Shaping a minibinder for a DUF1653 protein

The target is a DUF1653 domain-containing protein from Bacillota, and the sequence used may be just one domain of it. Its site combines a stretch of strand with nearby helices and loops.

Target sequence: MAADLLGAREIVNYVSLDNTPSVRVQESLGFVLSGTEEYPGCPAGVGIFRRALTAAEVIHPGRWRHFKGGEYQVLGLARHSETGEEYVVYQALYGERGYWVRPASMWLETVTRDGQTRPRFVWISGE

Starting binder, 92 residues: MKLKLISEKKLSDTEYELEFEDVENPKDIYSVVIKITKENGIPVIDGLGGEIVEDEELIKAMAKALIFYATTKGILKFPQRIINLKVKKRRR

A model of the two together, with the target as the first chain:
């Protein structure tokens, strides 16, 4: 239950606290210090920096495969001019090869079938 | 600075050497050795090898490149661990 409902994509970086340039980079990339801990080889300890990944960081242009087998060419992300909502712009690589949009949040959903949970879409390559 | 992956070499069950070129200066090659292990069933990337980097521009570029690498490998349901990123530079 919790793992798939926690489908929010988070990156966690551990950075030696006395490495000031690296700490500054974490902050400049939007990471937030969430805790510290002792770590071998780091006498000042490590900071635990967390950030959610953006849709753009996860939804790469290129070929993707739907869990039912259909393939798609993702052209990129677009933002709805009125609402600001992000959409995936893509082309089906079968049938009439139509162009479609889908909310980025729906692109990243998981599917549970027969007790198995997996991504609805999986990135194959950048071509 | 923007880094593009040009080489991926598996060194062991858990270690990989990644080489990146600077897109604007492609004779400048930056490499890292990363370790992909599991902590509580979650894949984790550790940076290994080379000198500790204090160049913020390089640290930022490499961090972005490693995020891209991890996302293409499906390593994103998991924390990434990068401690004192160590990068070798060479010129070809």
């Amino acid at each position: 239950m919790a793992a798939d409902l926690l489908g929010a994509r988070e990156i966690v970086n551990y950075v030696s606290l006395d490495n000031t340039p690296s700490v500054r980079v974490q902050e400049s990339l939007g990471f937030v210090l969430s805790g510290t801990e002792e770590y071998p080889g780091c006498p000042a300890g490590v900071g635990i920096f967390r950030r959610a990944l953006t849709a753009a960081e996860v939804i790469h242009p290129g070929r993707w495969r739907h869990f039912k087998g259909g393939e798609y060419q993702v052209l990129g992300l677009a933002r709805h001019s009125e609402t600001g909502e992000e959409y995936v712009v893509y082309q089906a690589l079968y049938g009439e090869r139509g162009y479609w949009v889908r909310p980025a949040s729906m692109w990243l959903e998981t599917v549970t079938r027969d007790g198995q949970t997996r991504p609805r879409f999986v990135w194959i390559s950048g071509e | 600075m923007k880094l593009k992956l040009i080489s991926e070499k598996k060194l062991s069950d858990t270690e990989y050497e990644l080489e990146f070129e600077d897109v604007e200066n492609p004779k400048d090659i930056y490499s890292v050795v990363i370790k992909i292990t599991k902590e509580n069933g979650i894949p984790v990337i550790d940076g290994l090898g080379g000198e500790i980097v204090e160049d913020e521009e390089l640290i930022k570029a490499m961090a972005k490149a490693l995020i891209f690498y991890a996302t293409t490998k499906g390593i994103l349901k998991f924390p990434q661990r990068i401690i004192n990123l160590k990068v070798k530079k060479r010129r070809r």

All structures and binding effects here are computed rather than measured, so they may be mistaken. Each candidate is made from the incumbent, the best design so far, and compared with it.

Do I59Y and T71A weaken the interaction with the target? Yes, the predicted weakening is large, and the incumbent stays. In the binder's helix, Ile59 rests against target Pro21, Ser22 and Val25, while Thr71 hydrogen-bonds to target His60. Tyrosine may crowd the first patch, and alanine has no hydroxyl for the second. The candidate cannot be placed reliably, so both explanations are conjecture.

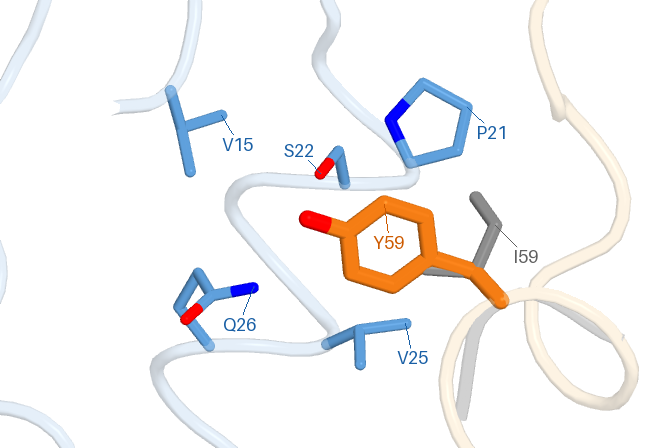
I59Y laid onto the earlier pose near target Pro21, Ser22 and Val25, with the old side chain gray, the new one orange and target residues blue. Throughout, dashed lines are the polar contacts of just the one model drawn; a bond that most other predictions lack is treated as absent in the text.

What do T72E and I83V do to binding? They severely impair predicted binding and are dropped. The binder's helical Thr72 touches target Trp123, and its loop residue Ile83 lies against target Tyr14 and Tyr39. A charge beside tryptophan or a shorter side chain beside the tyrosines could be costly, but no dependable pose emerges to show which matters.

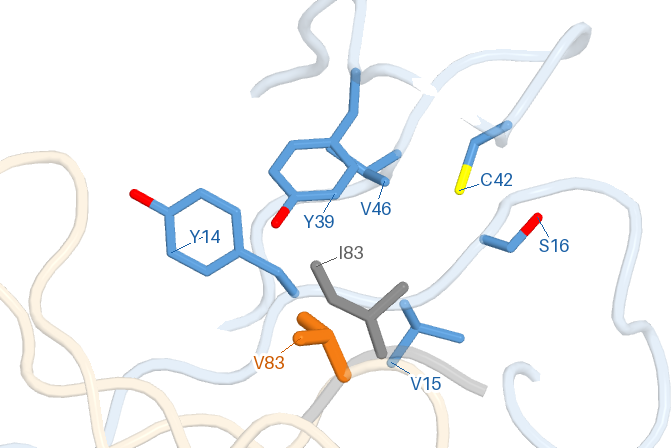
I83V laid onto the earlier pose, with target Tyr14, Tyr39 and Val46.

Consider K60V with I67M. Does the pair raise, lower or preserve binding? It lowers predicted binding, so the incumbent stands. In the binder's helix, Lys60 spans target Val25 and Leu29, whereas valine reaches only Val25. Met67 keeps isoleucine's contact with target Ile11, and binder Ile59 loses target Ser22. Lysine's long hydrocarbon stem may be useful packing material, though neither edit is tested alone.

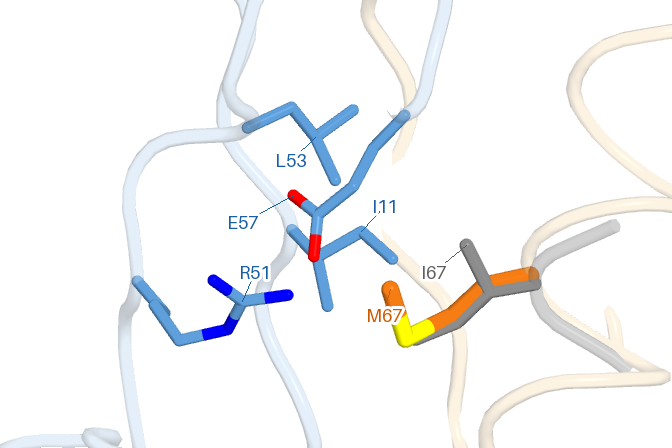
I67M beside target Ile11, Leu53 and Glu57.

Following K27G and F78I, how does the binder compare with the incumbent? It is predicted to bind better, and both edits carry forward. Binder loop position 27 has no lasting target contact before or after. On the binder's strand, Phe78 only grazes target Glu10, but Ile78 makes backbone hydrogen bonds with target Glu10 and Val12 and meets Ile11 and Leu53. Closer strand pairing plausibly explains the gain, although an indirect effect of the glycine cannot be excluded.

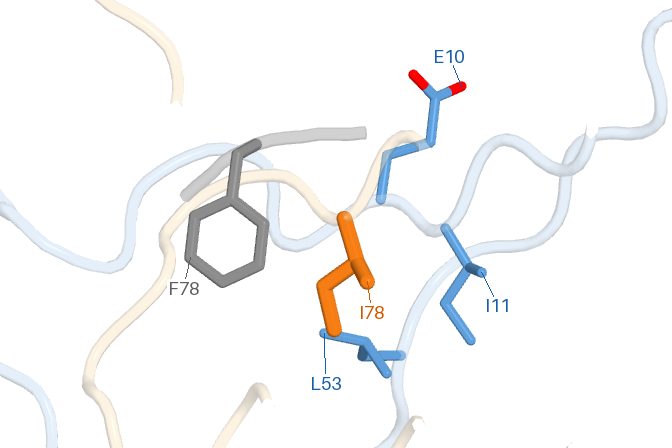
F78I beside target Glu10, Ile11 and Leu53.

With T71I and L76S, would the binder hold the target more firmly? No, the modelled hold is less firm, and neither edit is kept. Binder Thr71 hydrogen-bonds to target His60 and the backbone of Glu57; isoleucine offers only packing, against target Leu53, Glu57 and Val58. In the adjoining binder loop, Ser76 loses leucine's backbone bond to target Arg9. The extra nonpolar contact apparently fails to repay the missing bonds.

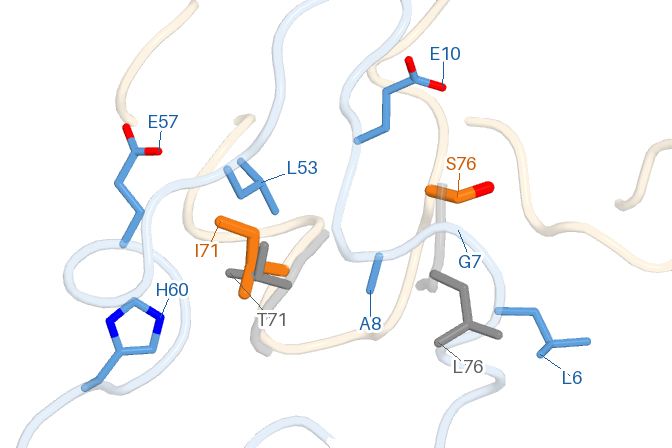
T71I and L76S among target Ala8, Glu10, Leu53, Glu57 and His60.

Would a candidate with E54I and T71N outcompete the incumbent? No, it is expected to lose by a wide margin. Binder loop position 54 merely brushes target Pro21 either way. Asn71 still touches target Val58 but makes neither of threonine's hydrogen bonds. Polarity alone seems insufficient here, perhaps because an amide presents its bonding atoms at a different reach and angle.

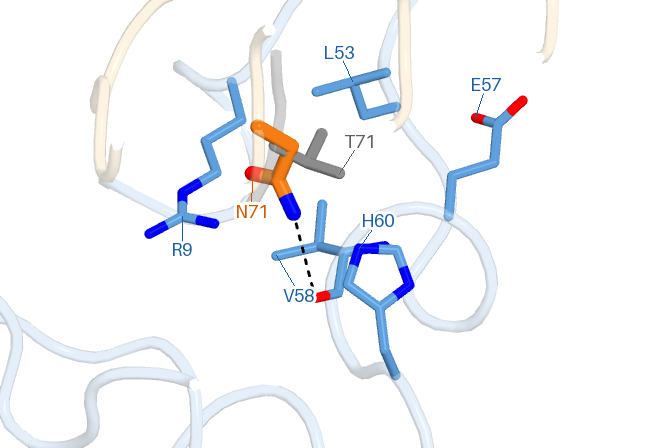
T71N beside target Glu57, Val58 and His60.

Do T71I and I83K weaken the interaction? Yes, greatly in the prediction, and the incumbent remains. Binder Ile71 again lacks threonine's hydrogen bonds. Binder Ile83 nestles among target Tyr14, Ser16, Tyr39 and Val46; lysine keeps the backbone bond to Tyr14 and adds one to Asn19, but its packing shrinks to Tyr39 and Cys42. This largely nonpolar patch probably suits a branched hydrocarbon better than a flexible, charged chain.

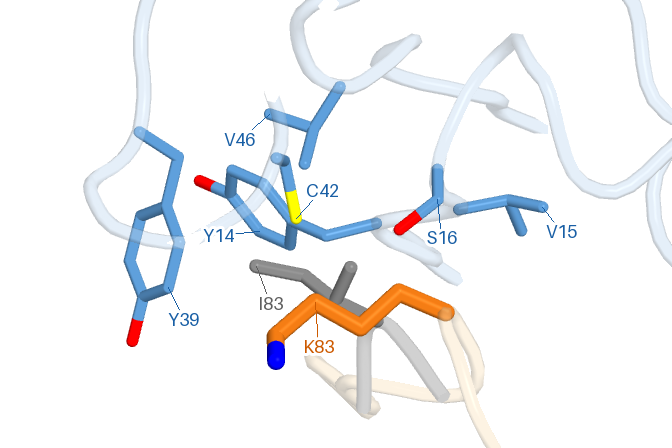
I83K among target Tyr14, Ser16, Tyr39, Cys42 and Val46.

What effect do I67W and I78M have on binding? They sharply impair computed binding and are discarded. Both binder isoleucines touch target Ile11, one from the helix and one from the strand. Tryptophan may overfill that shared space, but the candidate's placement is too uncertain to assign blame.

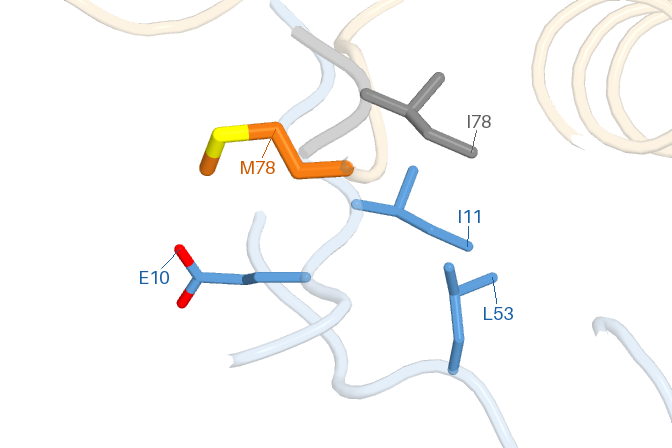
I78M laid onto the earlier pose, near target Glu10, Ile11 and Leu53.

Take G74D with R81I. Is binding raised, lowered or preserved? Predicted binding is lowered, leaving the incumbent in place. Binder loop position 74 makes no consistent contact in either form. On the binder's strand, Arg81 leans on target Tyr14 and forms a salt bridge with Glu37, and isoleucine does neither. Ile81 instead bonds to the backbone of target Val12, while binder Ile78 loses its backbone bonds, suggesting that the strand has slipped out of register.

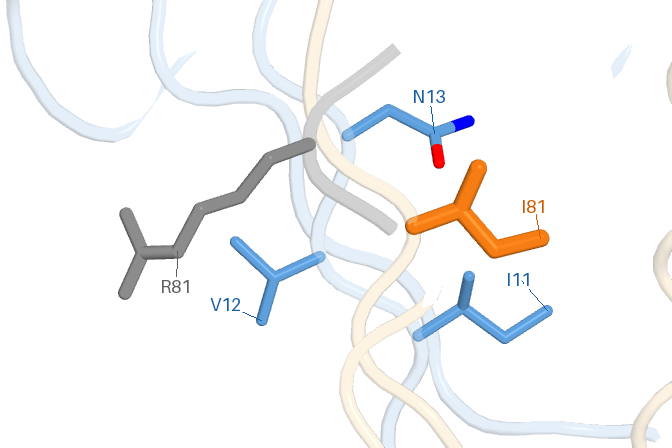
R81I near target Ile11, Val12 and Asn13, with the old binder laid onto the new pose.

After V53S and P79R, how does the candidate measure up to the incumbent? It binds better in the prediction and becomes the incumbent. Binder loop position 53 goes from skimming target Asn19 to bonding with it through the backbone. On the binder's strand, Arg79 settles against target Val12, which proline hardly reaches, and nearby Leu76 gains a backbone bond to target Glu10. Removing proline's rigid ring may ease strand pairing, even with arginine near the like charge of target Arg50, but either edit could contribute.

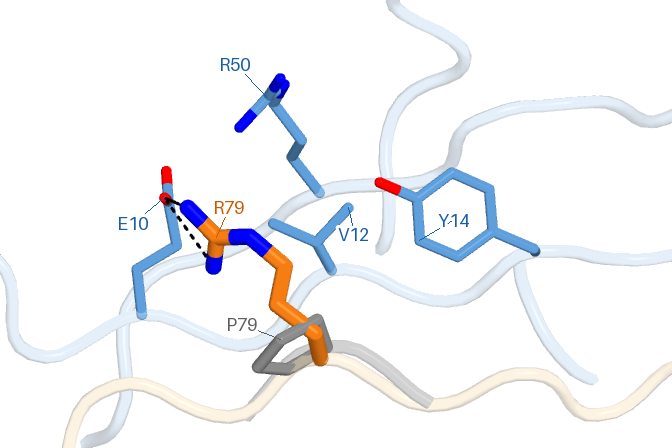
P79R beside target Val12, Tyr14 and Arg50.

Would I67P and Q80R give the binder a firmer grip? No, the predicted grip is far weaker, and both are rejected. Binder Pro67 still touches target Ile11, but proline tends to distort helices, and along this one Ile59 loses target Pro21 and Thr71 loses its bond to target Glu57. On the binder's strand, Arg80 preserves the backbone pairing but gives up glutamine's hydrogen bond to target Asn13.

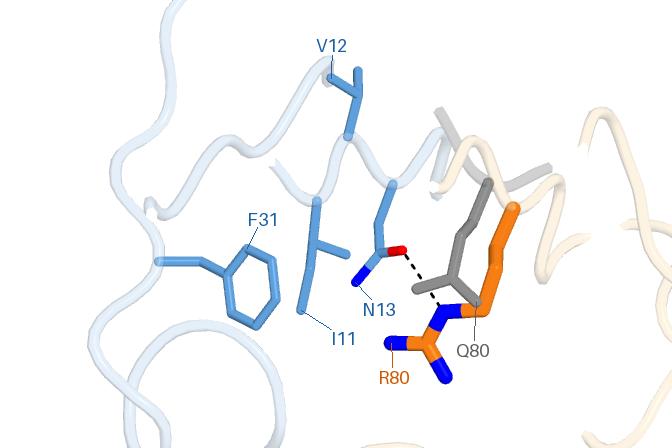
Q80R beside target Val12, Asn13 and Phe31.

Could a candidate carrying E56D and R81F beat the incumbent to the target? No, it is predicted to fall far behind. The binder's helical Glu56 forms a salt bridge with target Arg24 and lies against Pro21 and Val25. Aspartate has the same charge but holds none of these contacts, and binder Ile59 also loses its patch. Phe81 meanwhile trades arginine's contact with target Tyr39 for Tyr14. Aspartate may simply be too short to secure this end of the helix.

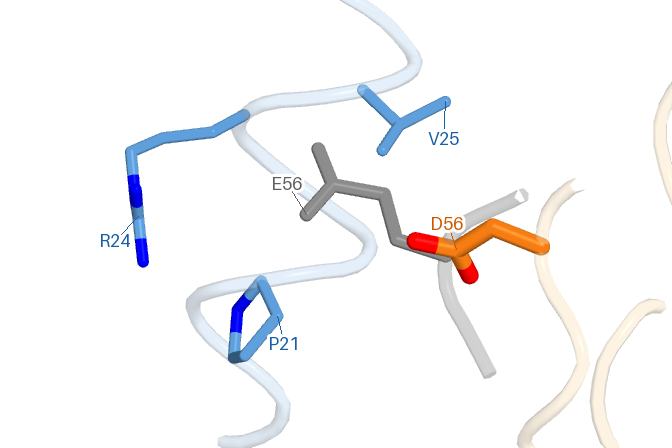
E56D beside target Pro21, Arg24 and Val25.

Do A63V and I78F weaken the interaction? No, the modelled interaction tightens, and this candidate takes over as incumbent. In the binder's helix, Val63 meets target Leu29, which alanine scarcely reaches. Phenylalanine returns to binder position 78, losing target Leu53 but keeping Ile11 and the backbone bonds, so the strand pairing does not require isoleucine. Filling a small nonpolar gap at Leu29 is a plausible source of the gain, though the edits are not separated.

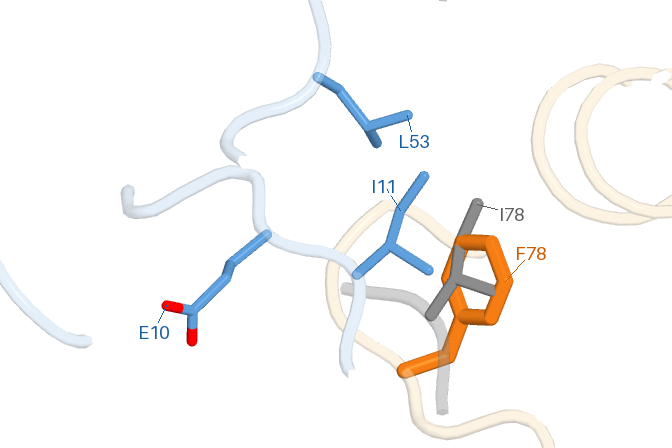
I78F beside target Glu10, Ile11 and Leu53.

What happens to binding with Q80N and I83V? Predicted binding is about unchanged, and the incumbent is retained. Binder Asn80 keeps glutamine's backbone pairing and its hydrogen bond to target Asn13. Val83 still contacts target Ser16, Tyr39 and Val46, exchanging Val15 and Cys42 for Tyr14. Both shorter residues seem to preserve the useful chemistry, which hints that T72E was the costlier edit when I83V appeared earlier, albeit in a different background.

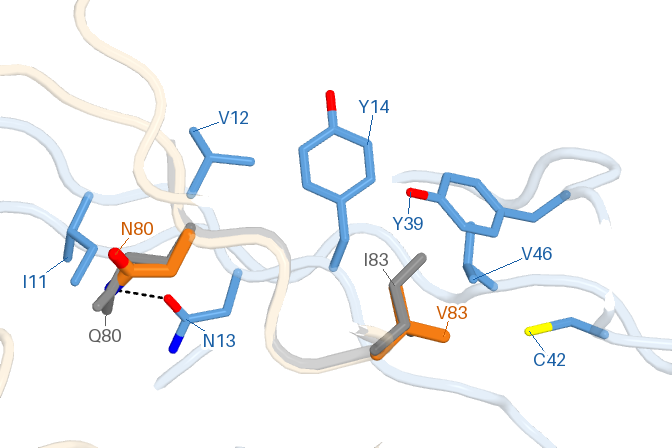
I83V and Q80N among target Asn13, Tyr14, Tyr39 and Val46.

Consider R79M and R81M. Do they raise, lower or preserve binding? They roughly preserve computed binding and are not adopted. Like the arginines they replace, both binder methionines touch target Tyr14, and Met81 also touches Tyr39. These rings appear to need a long side chain to lie against more than a positive charge.

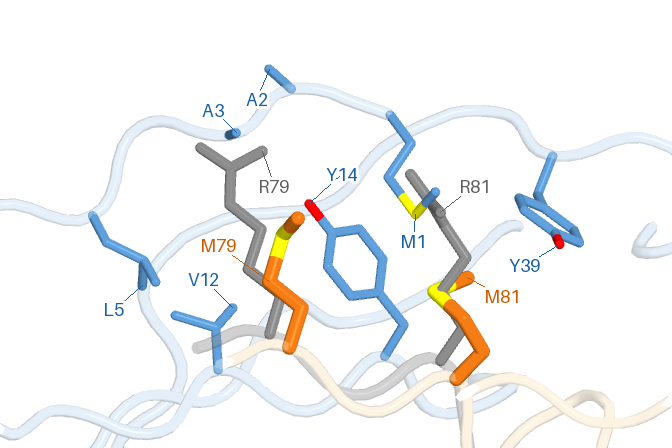
R79M and R81M near target Val12, Tyr14 and Tyr39.

Following T71I and R81N, how does the binder compare with the incumbent? It is expected to bind worse and is set aside. Binder Ile71 touches target Leu53 and Glu57 without threonine's hydrogen bonds, and its neighbour Thr72 loses target His60. The short Asn81 hardly reaches target Tyr14 and Tyr39. Losses at either site could account for the decline.

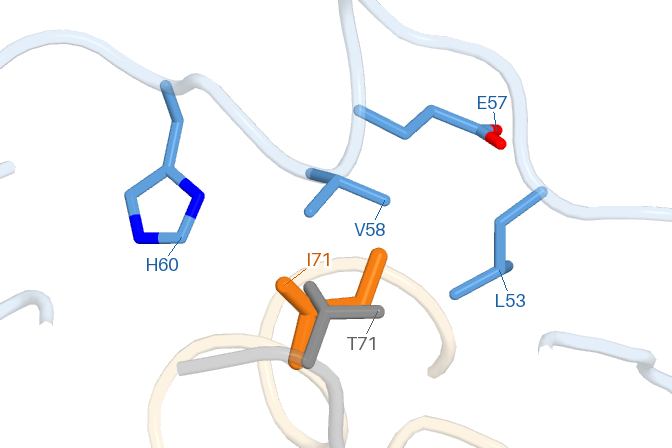
T71I beside target Leu53, Glu57 and His60.

Given E54Y and L76W, would the binder hold on more firmly? No, it is predicted to hold about as firmly, so the incumbent stays. Binder Tyr54 rests on target Asn19, which glutamate only grazes. Trp76 keeps leucine's contacts with target Arg9, Glu10 and Val58, and swaps Leu53 for Leu108. These loop positions seem to accept large rings without profiting from them.

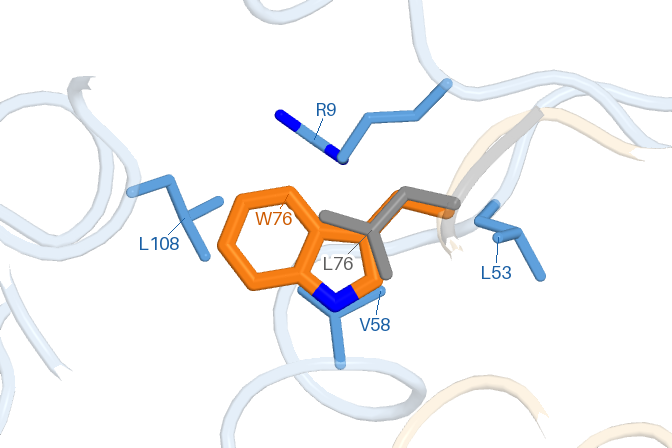
L76W among target Arg9, Leu53, Val58 and Leu108.

Which design is best overall? It is the one carrying K27G, V53S, A63V and P79R, with position 78 back at its original phenylalanine. It is predicted to bind far better than the start, and its interface is modelled with confidence.

Final sequence: MKLKLISEKKLSDTEYELEFEDVENPGDIYSVVIKITKENGIPVIDGLGGEISEDEELIKAMVKALIFYATTKGILKFRQRIINLKVKKRRR

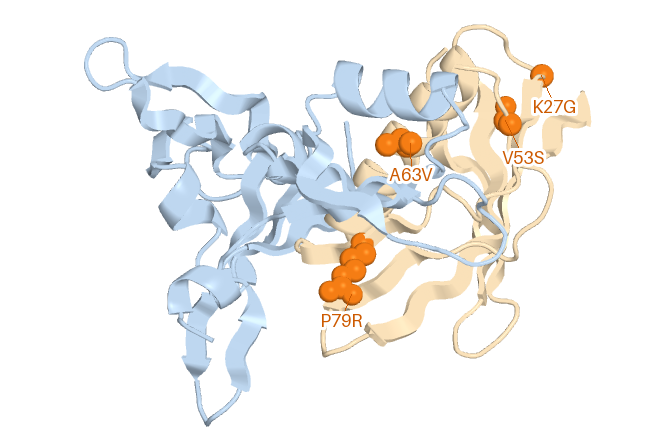
The final complex, with the target pale blue, the binder pale orange and side chains that differ from the start as orange spheres.

What does this target want from a binder? The predictions favor a strand and a helix working together, although paired edits leave individual preferences tentative. Binder residues 76 to 83 pair with the backbone of target Glu10, Val12 and Tyr14. Along that stretch, the favored designs have isoleucine or phenylalanine at 78 against target Ile11, an amide at 80 for target Asn13, long side chains such as arginine or methionine at 79 and 81, and isoleucine or valine at 83 beside target Tyr39 and Val46.

On the binder's helix, the predictions favor Glu56 reaching target Arg24, with Ile59, the stem of Lys60 and Val63 covering the target surface from Pro21 to Leu29. Binder Ile67 sits against target Ile11, and Thr71 supplies a hydroxyl for target Glu57 and His60. Every candidate replacing that threonine fares worse. The predictions also argue against a shorter acid at 56, bulky rings at 59 or 67, proline within the helix, charges at 72 or 83, and edits that disturb the strand pairing.